The surface covered by this 63-residue minibinder lay mostly on the β-strands of a DUF6318 domain-containing protein from Cellulomonas. It combined valine, leucine and exposed aromatic side chains with scattered acidic and basic groups. All structures described here were computed, and every verdict on binding is a prediction drawn from a modeled interface, not a measurement.

Target sequence: MAQATVTPPVTSRATVTPRPTGKPTPIPSPTSTAEDFDATIPPKRPTALDGPPSEESAAEAAKYFLALFPYVFATGDLAEWRAMSGESCKYCAGTVEQVETEQAAGKRRTGGRIEIDYADSVLVDGRQYGVGVTFREHEGKLFRSDGSVEKDIDYVLEARMEFLVSWTEHGWRVDGVDIKWSNPV

Starting binder: MTEEQLKKVKELIKKYPKSSEEDIKKAGEFLGIPYIPAPPDKNDLERLSKEEKIEFYKLFFLS

Predicted structure:
Amino acid sequence: MAQATVTPPVTSRATVTPRPTGKPTPIPSPTSTAEDFDATIPPKRPTALDGPPSEESAAEAAKYFLALFPYVFATGDLAEWRAMSGESCKYCAGTVEQVETEQAAGKRRTGGRIEIDYADSVLVDGRQYGVGVTFREHEGKLFRSDGSVEKDIDYVLEARMEFLVSWTEHGWRVDGVDIKWSNPV
Amino acid sequence: MTEEQLKKVKELIKKYPKSSEEDIKKAGEFLGIPYIPAPPDKNDLERLSKEEKIEFYKLFFLS
Repeated sequence: MAQATVTPPVTSRATVTPRPTGKPTPIPSPTSTAEDFDATIPPKRPTALDGPPSEESAAEAAKYFLALFPYVFATGDLAEWRAMSGESCKYCAGTVEQVETEQAAGKRRTGGRIEIDYADSVLVDGRQYGVGVTFREHEGKLFRSDGSVEKDIDYVLEARMEFLVSWTEHGWRVDGVDIKWSNPV
Repeated sequence: MTEEQLKKVKELIKKYPKSSEEDIKKAGEFLGIPYIPAPPDKNDLERLSKEEKIEFYKLFFLS
């Protein structure tokens, strides 16, 4: 789950609704984004990933791959993650191992919505692109098989990752991912 | 690229070392992102010029 600053204010029609919002901006909130996020819904694949390759579509590929992260942990469905993971990507393989371990233990995750703050890309060589992404991972929980909370991340984490991605005959392939820093916000 | 630009990129490689295998395997401890404290001026990577970014990616991933 994640942290917030934004939304709409309370509607004037809702005059009798109590709302214990602590925010200075008068958004309503329901906690309309982070609290309503359902990680079991797969992220929408951008049509830009169908080609042609460009710095812009390389950035879209990296952002889409990052958005798959909460989905694979919430569902165990690694098909798209594996399809995009290149053999050289240790981060990609490490994520598969962790998802499989959690699934085998009967654990489940909720939350972890990814909010992109900034992305940039360059063509490095041939069909390989470097993409940097600064983003927020919103609040979430990890539940043990008995339903108790094993881990509760009740703050937003801001982070920067660098990606190496390649355009291949079979679409975009992630060749490397590395986390450069992360901080609670 | 000037010698000053190359020196800048090489210093950024040192400032942002590759994550260890242990850190990569801990990706799920924080819902996928391990805690790696941000250094001062953590936005310097995004301010690199295109030429500097290309060299950064070559040195970081491809060397």

The binder met the target mainly through its loops, which ran along target residues 178–184, and its third helix, which crossed the sheet near target Val122 and Glu162. Each candidate was made from and compared with the current lead, initially the starting binder.

Lys42Arg/Glu46Lys was predicted to be neutral and was not kept. In the binder's long loop, Arg42 stayed against target Trp181 and added a salt bridge to Glu158. Lys46 still touched target Tyr118 but lacked the glutamate's hydrogen bond to Thr134 and salt bridge to Arg160. These changes may have offset each other.

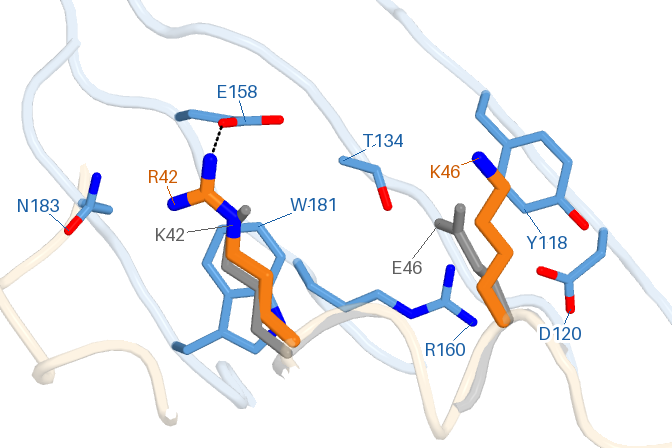
Lys42Arg/Glu46Lys, with old side chains in gray, new ones in orange and target residues, including Tyr118, Glu158, Arg160 and Trp181, in blue. Dashes in these pictures mark polar contacts in a single prediction; the text goes by what most predictions agree on, which may be fewer bonds.

Glu29Gly gave a large predicted gain and became the current lead. Both residues, at the end of the binder's second helix, made a backbone hydrogen bond to target Lys151, so the contacts did not explain the result. Glycine tolerates unusual backbone angles and may have eased the turn out of the helix.

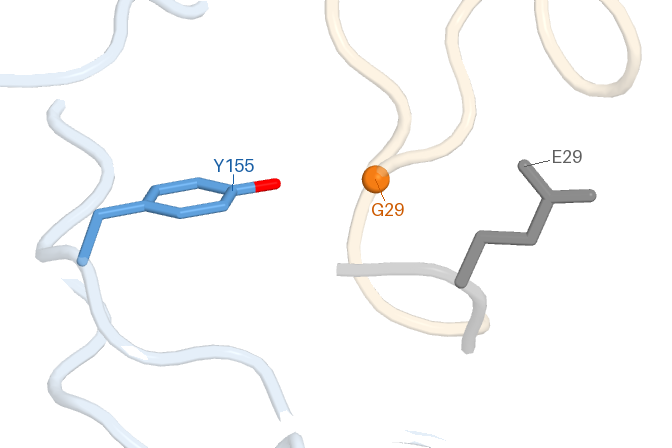
Glu29Gly near target Tyr155, with the old binder superimposed on the new pose.

Pro17Leu/Tyr57Leu was predicted to destabilize the complex greatly, and no reliable binding mode emerged. Binder Pro17 had made a backbone hydrogen bond to target Lys180. Tyr57, in the third helix, had covered target Val122, Val124, Gly130 and Val131 while hydrogen-bonding to Gly132 and Glu162. Leucine offers neither ring nor hydroxyl, though losing the loop proline could also have mattered.

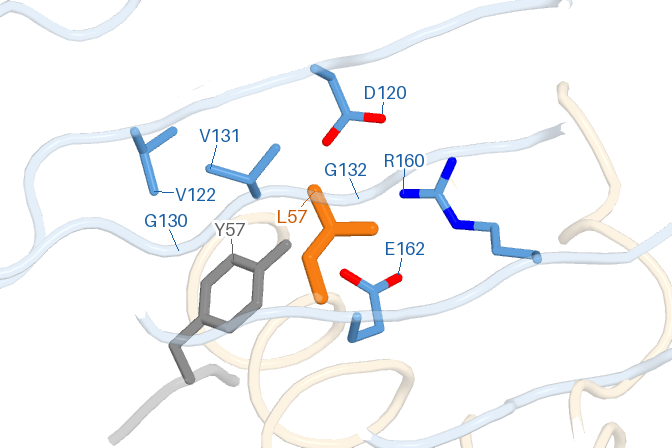
Tyr57Leu overlaid on the earlier pose, near target Val122, Gly132 and Glu162.

Phe61Thr brought a predicted loss. From the third helix, the phenylalanine had rested on target Glu162, Phe163, Leu164, Gly176 and Val177. Threonine made no persistent contact, probably because it was too short to reach this patch.

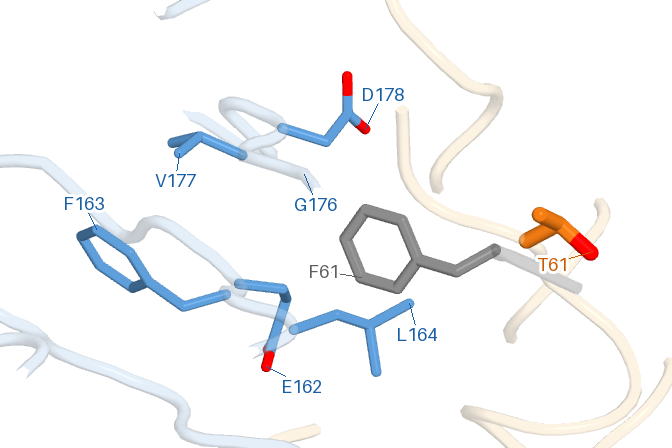
Phe61Thr opposite target Glu162, Phe163, Leu164 and Gly176.

Phe61His was predicted to be deleterious. Histidine preserved a flat ring but failed to settle on the same patch, suggesting that the site needed the size and hydrophobicity of phenylalanine.

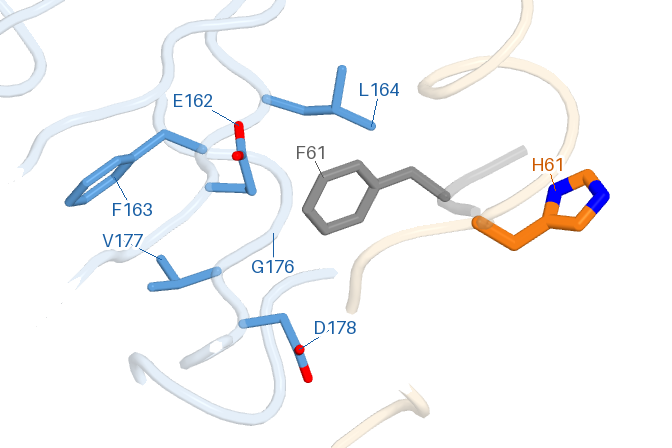
Phe61His with target Phe163, Leu164, Gly176 and Val177.

For Lys53Phe/Phe60Tyr, both in the third helix, a loss was predicted. Phe53 lay against target Asp120 and Val122 but gave up the lysine's salt bridge to the aspartate. Tyr60 kept its packing on target Asp178 and Lys180 and added hydrogen bonds to both. Placing a nonpolar ring beside a carboxylate may have cost more than those bonds returned.

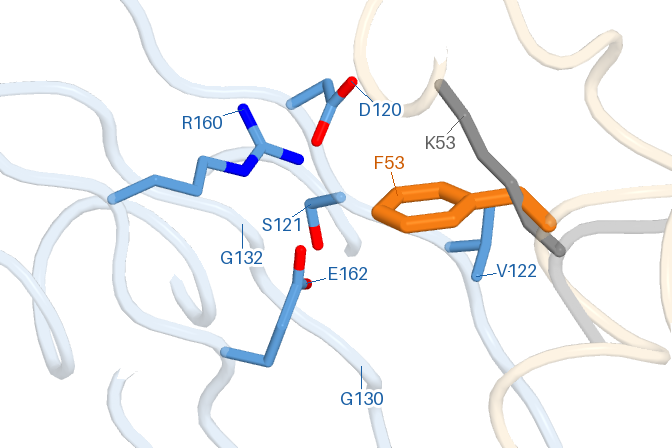
Lys53Phe beside target Asp120 and Val122.

Ile54Arg was predicted to be harmless, and the current lead was retained. The isoleucine had spanned target Val122 and Val124 from the third helix. Arginine touched only the first valine but hydrogen-bonded to the backbone of target Leu123, apparently an even trade.

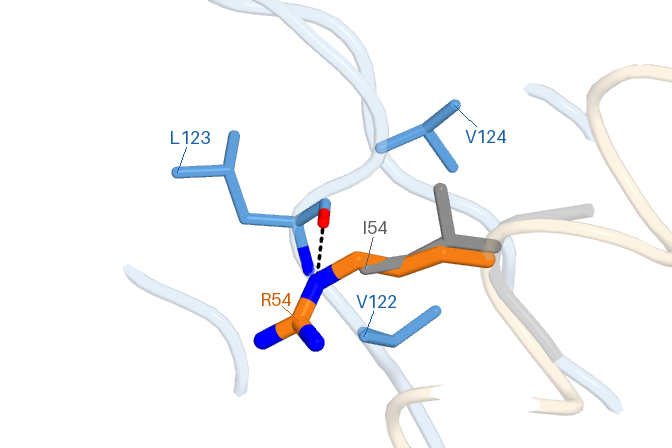
Ile54Arg alongside target Val122, Leu123 and Val124.

Ala38Phe/Ile54Trp produced a large predicted loss and could not be placed on the target with confidence. Loop residue Ala38 had sat against target Trp181, and binder Ile54 against the two valines. Either bulky ring might have crowded a close fit.

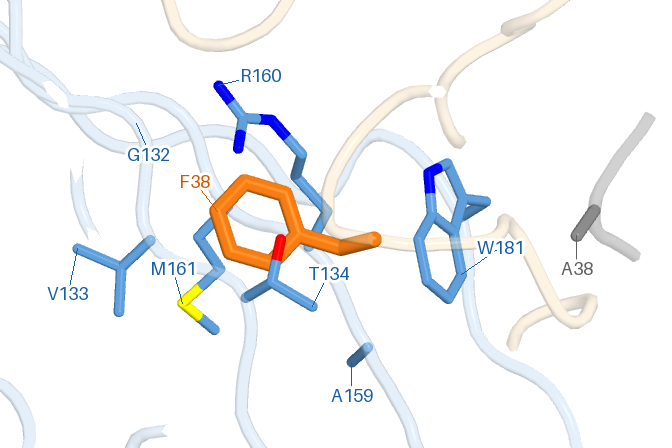
Ala38Phe superimposed on the earlier pose, near target Arg160, Met161 and Trp181.

Ser19Thr/Glu46Arg was predicted to be beneficial, and both loop mutations joined Gly29 in the current lead. Thr19 kept the serine's backbone hydrogen bond to target Asp178 and added bonds to that residue and the Ile179 backbone. Arg46 remained on target Tyr118 without the glutamate's links to Thr134 and Arg160, while binder Asn43 gained a hydrogen bond to that tyrosine. Neither mutation could be credited separately.

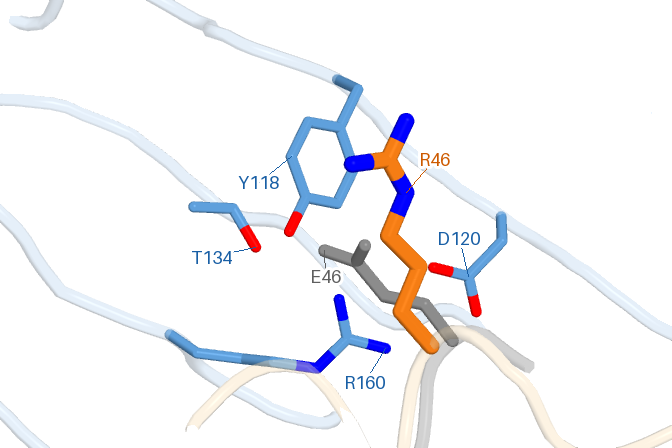
Glu46Arg among target Tyr118, Asp120, Thr134 and Arg160.

Leu45Asp was predicted to be harmful. The loop leucine had leaned on target Lys180. Aspartate formed salt bridges with target Arg160 and Lys180 but also approached the like-charged Glu162, and binder Ile36 lost its backbone pairing with target Ser182. Repulsion and the cost of stripping water from a carboxylate plausibly outweighed the new ion pairs.

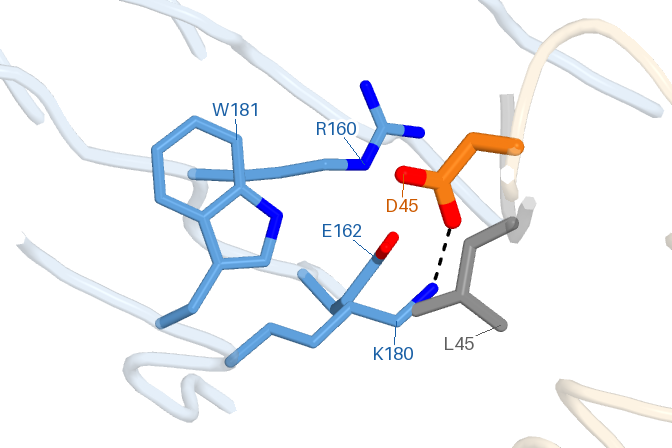
Leu45Asp near target Arg160, Glu162 and Lys180.

With Tyr16Asp/Lys50Val, the predicted loss was large and the binding mode uncertain. Loop residue Tyr16 had engaged target Lys180 through packing and a backbone hydrogen bond. Lys50, in the third helix, had formed a salt bridge with target Glu55 and touched Val122. Valine cannot supply that charge, but the new aspartate may also have contributed.

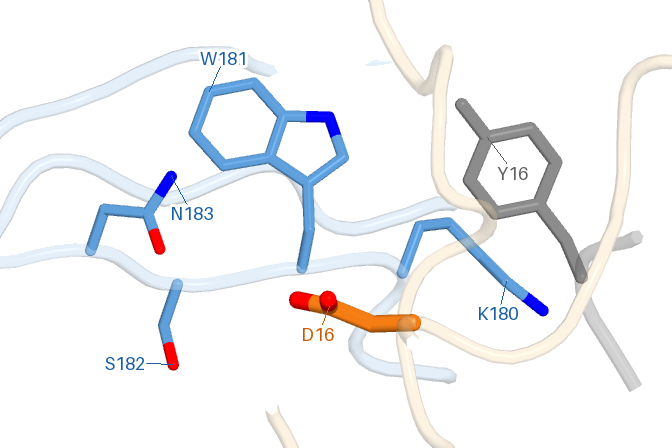
Tyr16Asp placed on the earlier pose, beside target Lys180 and Trp181.

Pro17Ser/Ile36Leu was predicted to destabilize the complex. Binder Pro17 had only grazed the target, and serine found no lasting partner. Leu36 preserved the packing on target Ile179 and Trp181 and the backbone pairing with Ser182. The contacts offered no clear cause, although both loops may have been sensitive to changes in rigidity or shape.

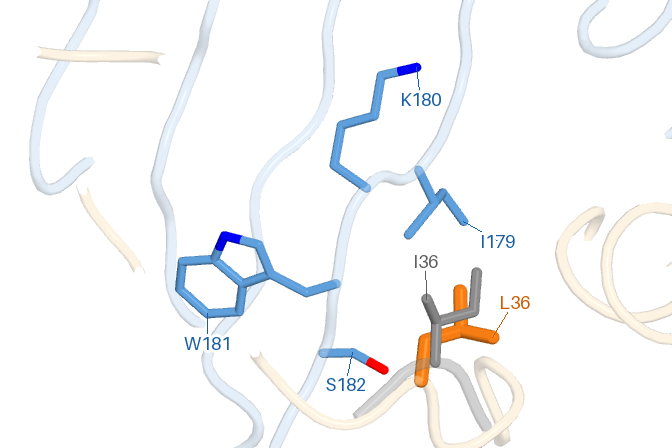
Ile36Leu against target Ile179, Trp181 and Ser182.

Tyr16Gln/Pro34Met left predicted binding essentially unchanged and was not carried forward. Gln16 lost the ring's packing on target Lys180 but kept the backbone hydrogen bond. Where binder Pro34 had merely brushed target Ser182, methionine bonded to it through the backbone and reached Ile179, perhaps compensating.

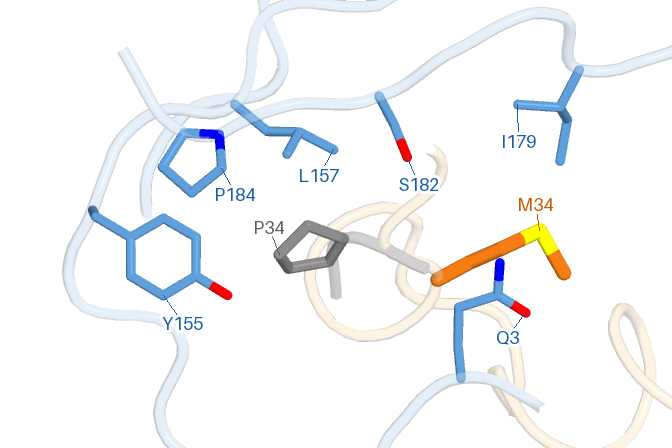
Pro34Met with target Leu157, Ile179 and Ser182.

Phe30Ile was predicted to be neutral and was set aside. Just beyond the second helix, the phenylalanine had rested on target Arg109. Isoleucine made backbone hydrogen bonds to target Arg109 and Glu137 and touched Gly140, Lys141 and Ile153, so broader contact here brought no evident advantage.

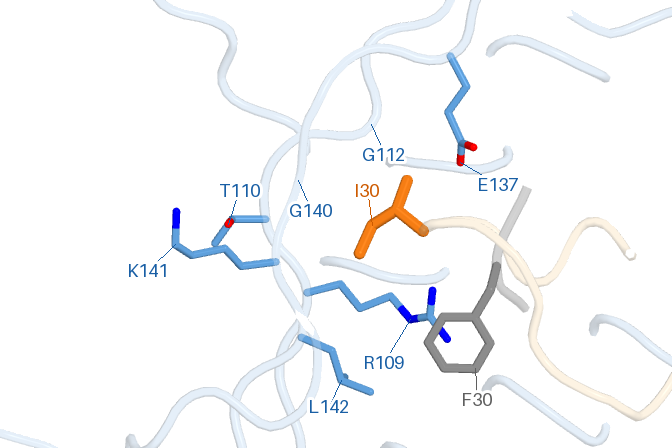
Phe30Ile near target Arg109, Glu137, Gly140 and Lys141.

Lys18His/Phe61Ile resulted in a predicted loss. In the loop, His18 packed against and hydrogen-bonded to target Asp178, which the lysine had scarcely reached. Ile61, however, lost hold of the patch around target Leu164. In line with the single mutations there, this suggested that hydrophobicity without the ring's reach was insufficient.

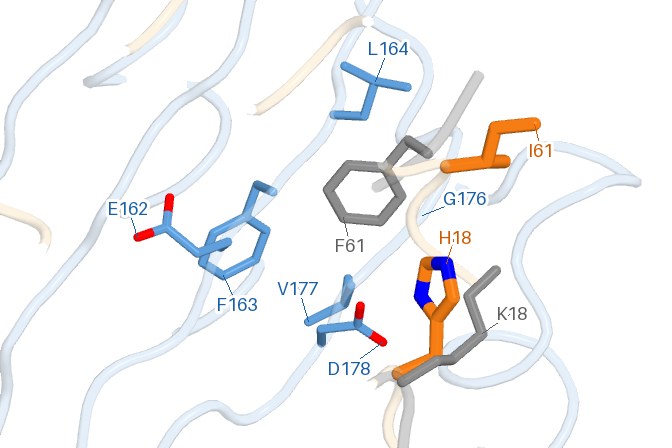
Lys18His/Phe61Ile with target Phe163, Leu164, Gly176 and Asp178.

Tyr57Val/Lys58Leu was predicted to be strongly deleterious, and the binder adopted a different pose. Val57 touched target Val124 and Leu164 but lost the tyrosine's hydrogen bonds and most of its footprint, while Leu58 lost the lysine's contact with target Val124. The third helix had probably been deprived of an anchor.

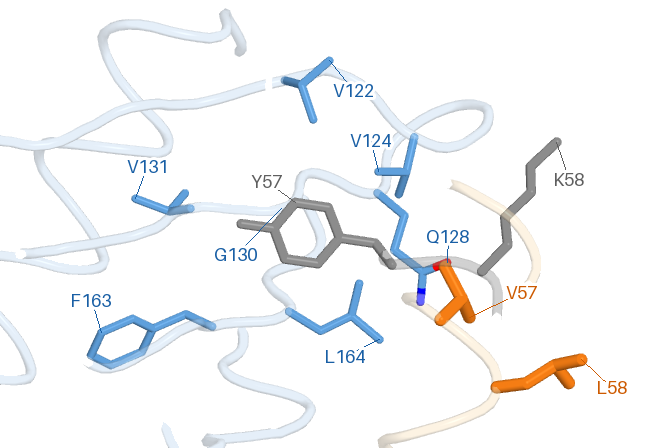
Tyr57Val/Lys58Leu near target Val122, Val124 and Leu164.

Gly29Phe/Arg46Glu was predicted to be harmful. Phe29 lost the glycine's backbone hydrogen bond, by then made to target Gln98, and only skimmed target Lys151. Glu46 recovered its links to target Thr134 and Arg160, but binder Asn43 lost its bond to target Tyr118. Given the outcome of Glu29Gly, removing the glycine was a likely contributor.

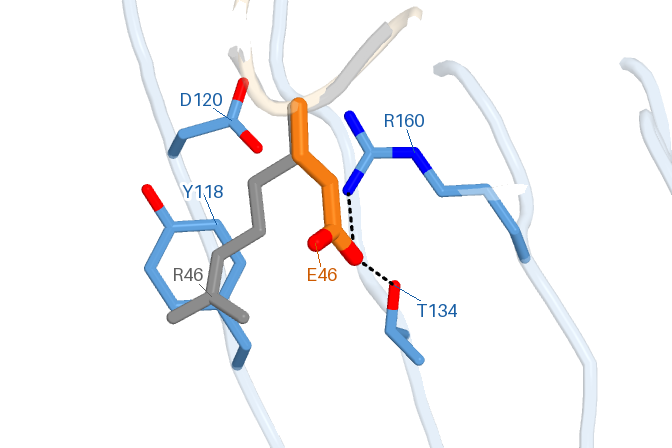
Arg46Glu with target Tyr118, Thr134 and Arg160.

The best candidate overall was Ser19Thr/Glu29Gly/Glu46Arg, with a confidently modeled interface and a large predicted gain over the starting binder.

Final binder: MTEEQLKKVKELIKKYPKTSEEDIKKAGGFLGIPYIPAPPDKNDLRRLSKEEKIEFYKLFFLS

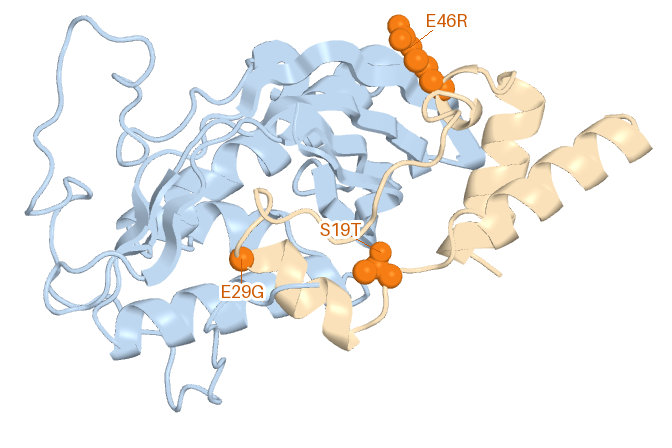
The final complex, with the target in pale blue, the binder in pale orange and the side chains changed from the start as orange spheres.

The predictions favored a third helix that laid aromatic rings on the target's sheet. Binder Phe61 covered the patch around target Leu164 and Gly176, where smaller or more polar replacements lost contact. Binder Tyr57 combined packing on the valines with hydrogen bonding, although it was only ever replaced alongside another mutation. Beside these rings, binder Lys50 and Lys53 paired with target Glu55 and Asp120, and position 54 accepted isoleucine or arginine.

Elsewhere, the models preferred glycine at binder position 29, the only mutation predicted to be helpful in isolation, and Thr19 together with Arg46. Binder Ile36, Ala38 and Pro39 supplied compact nonpolar contacts around target Trp181, supported by backbone hydrogen bonds along its strand. The predictions argued against aspartate at binder position 45 and, less directly, against removing Pro17 or placing large rings at both 38 and 54. Additional hydrogen bonds or salt bridges were not by themselves a sign of better predicted binding.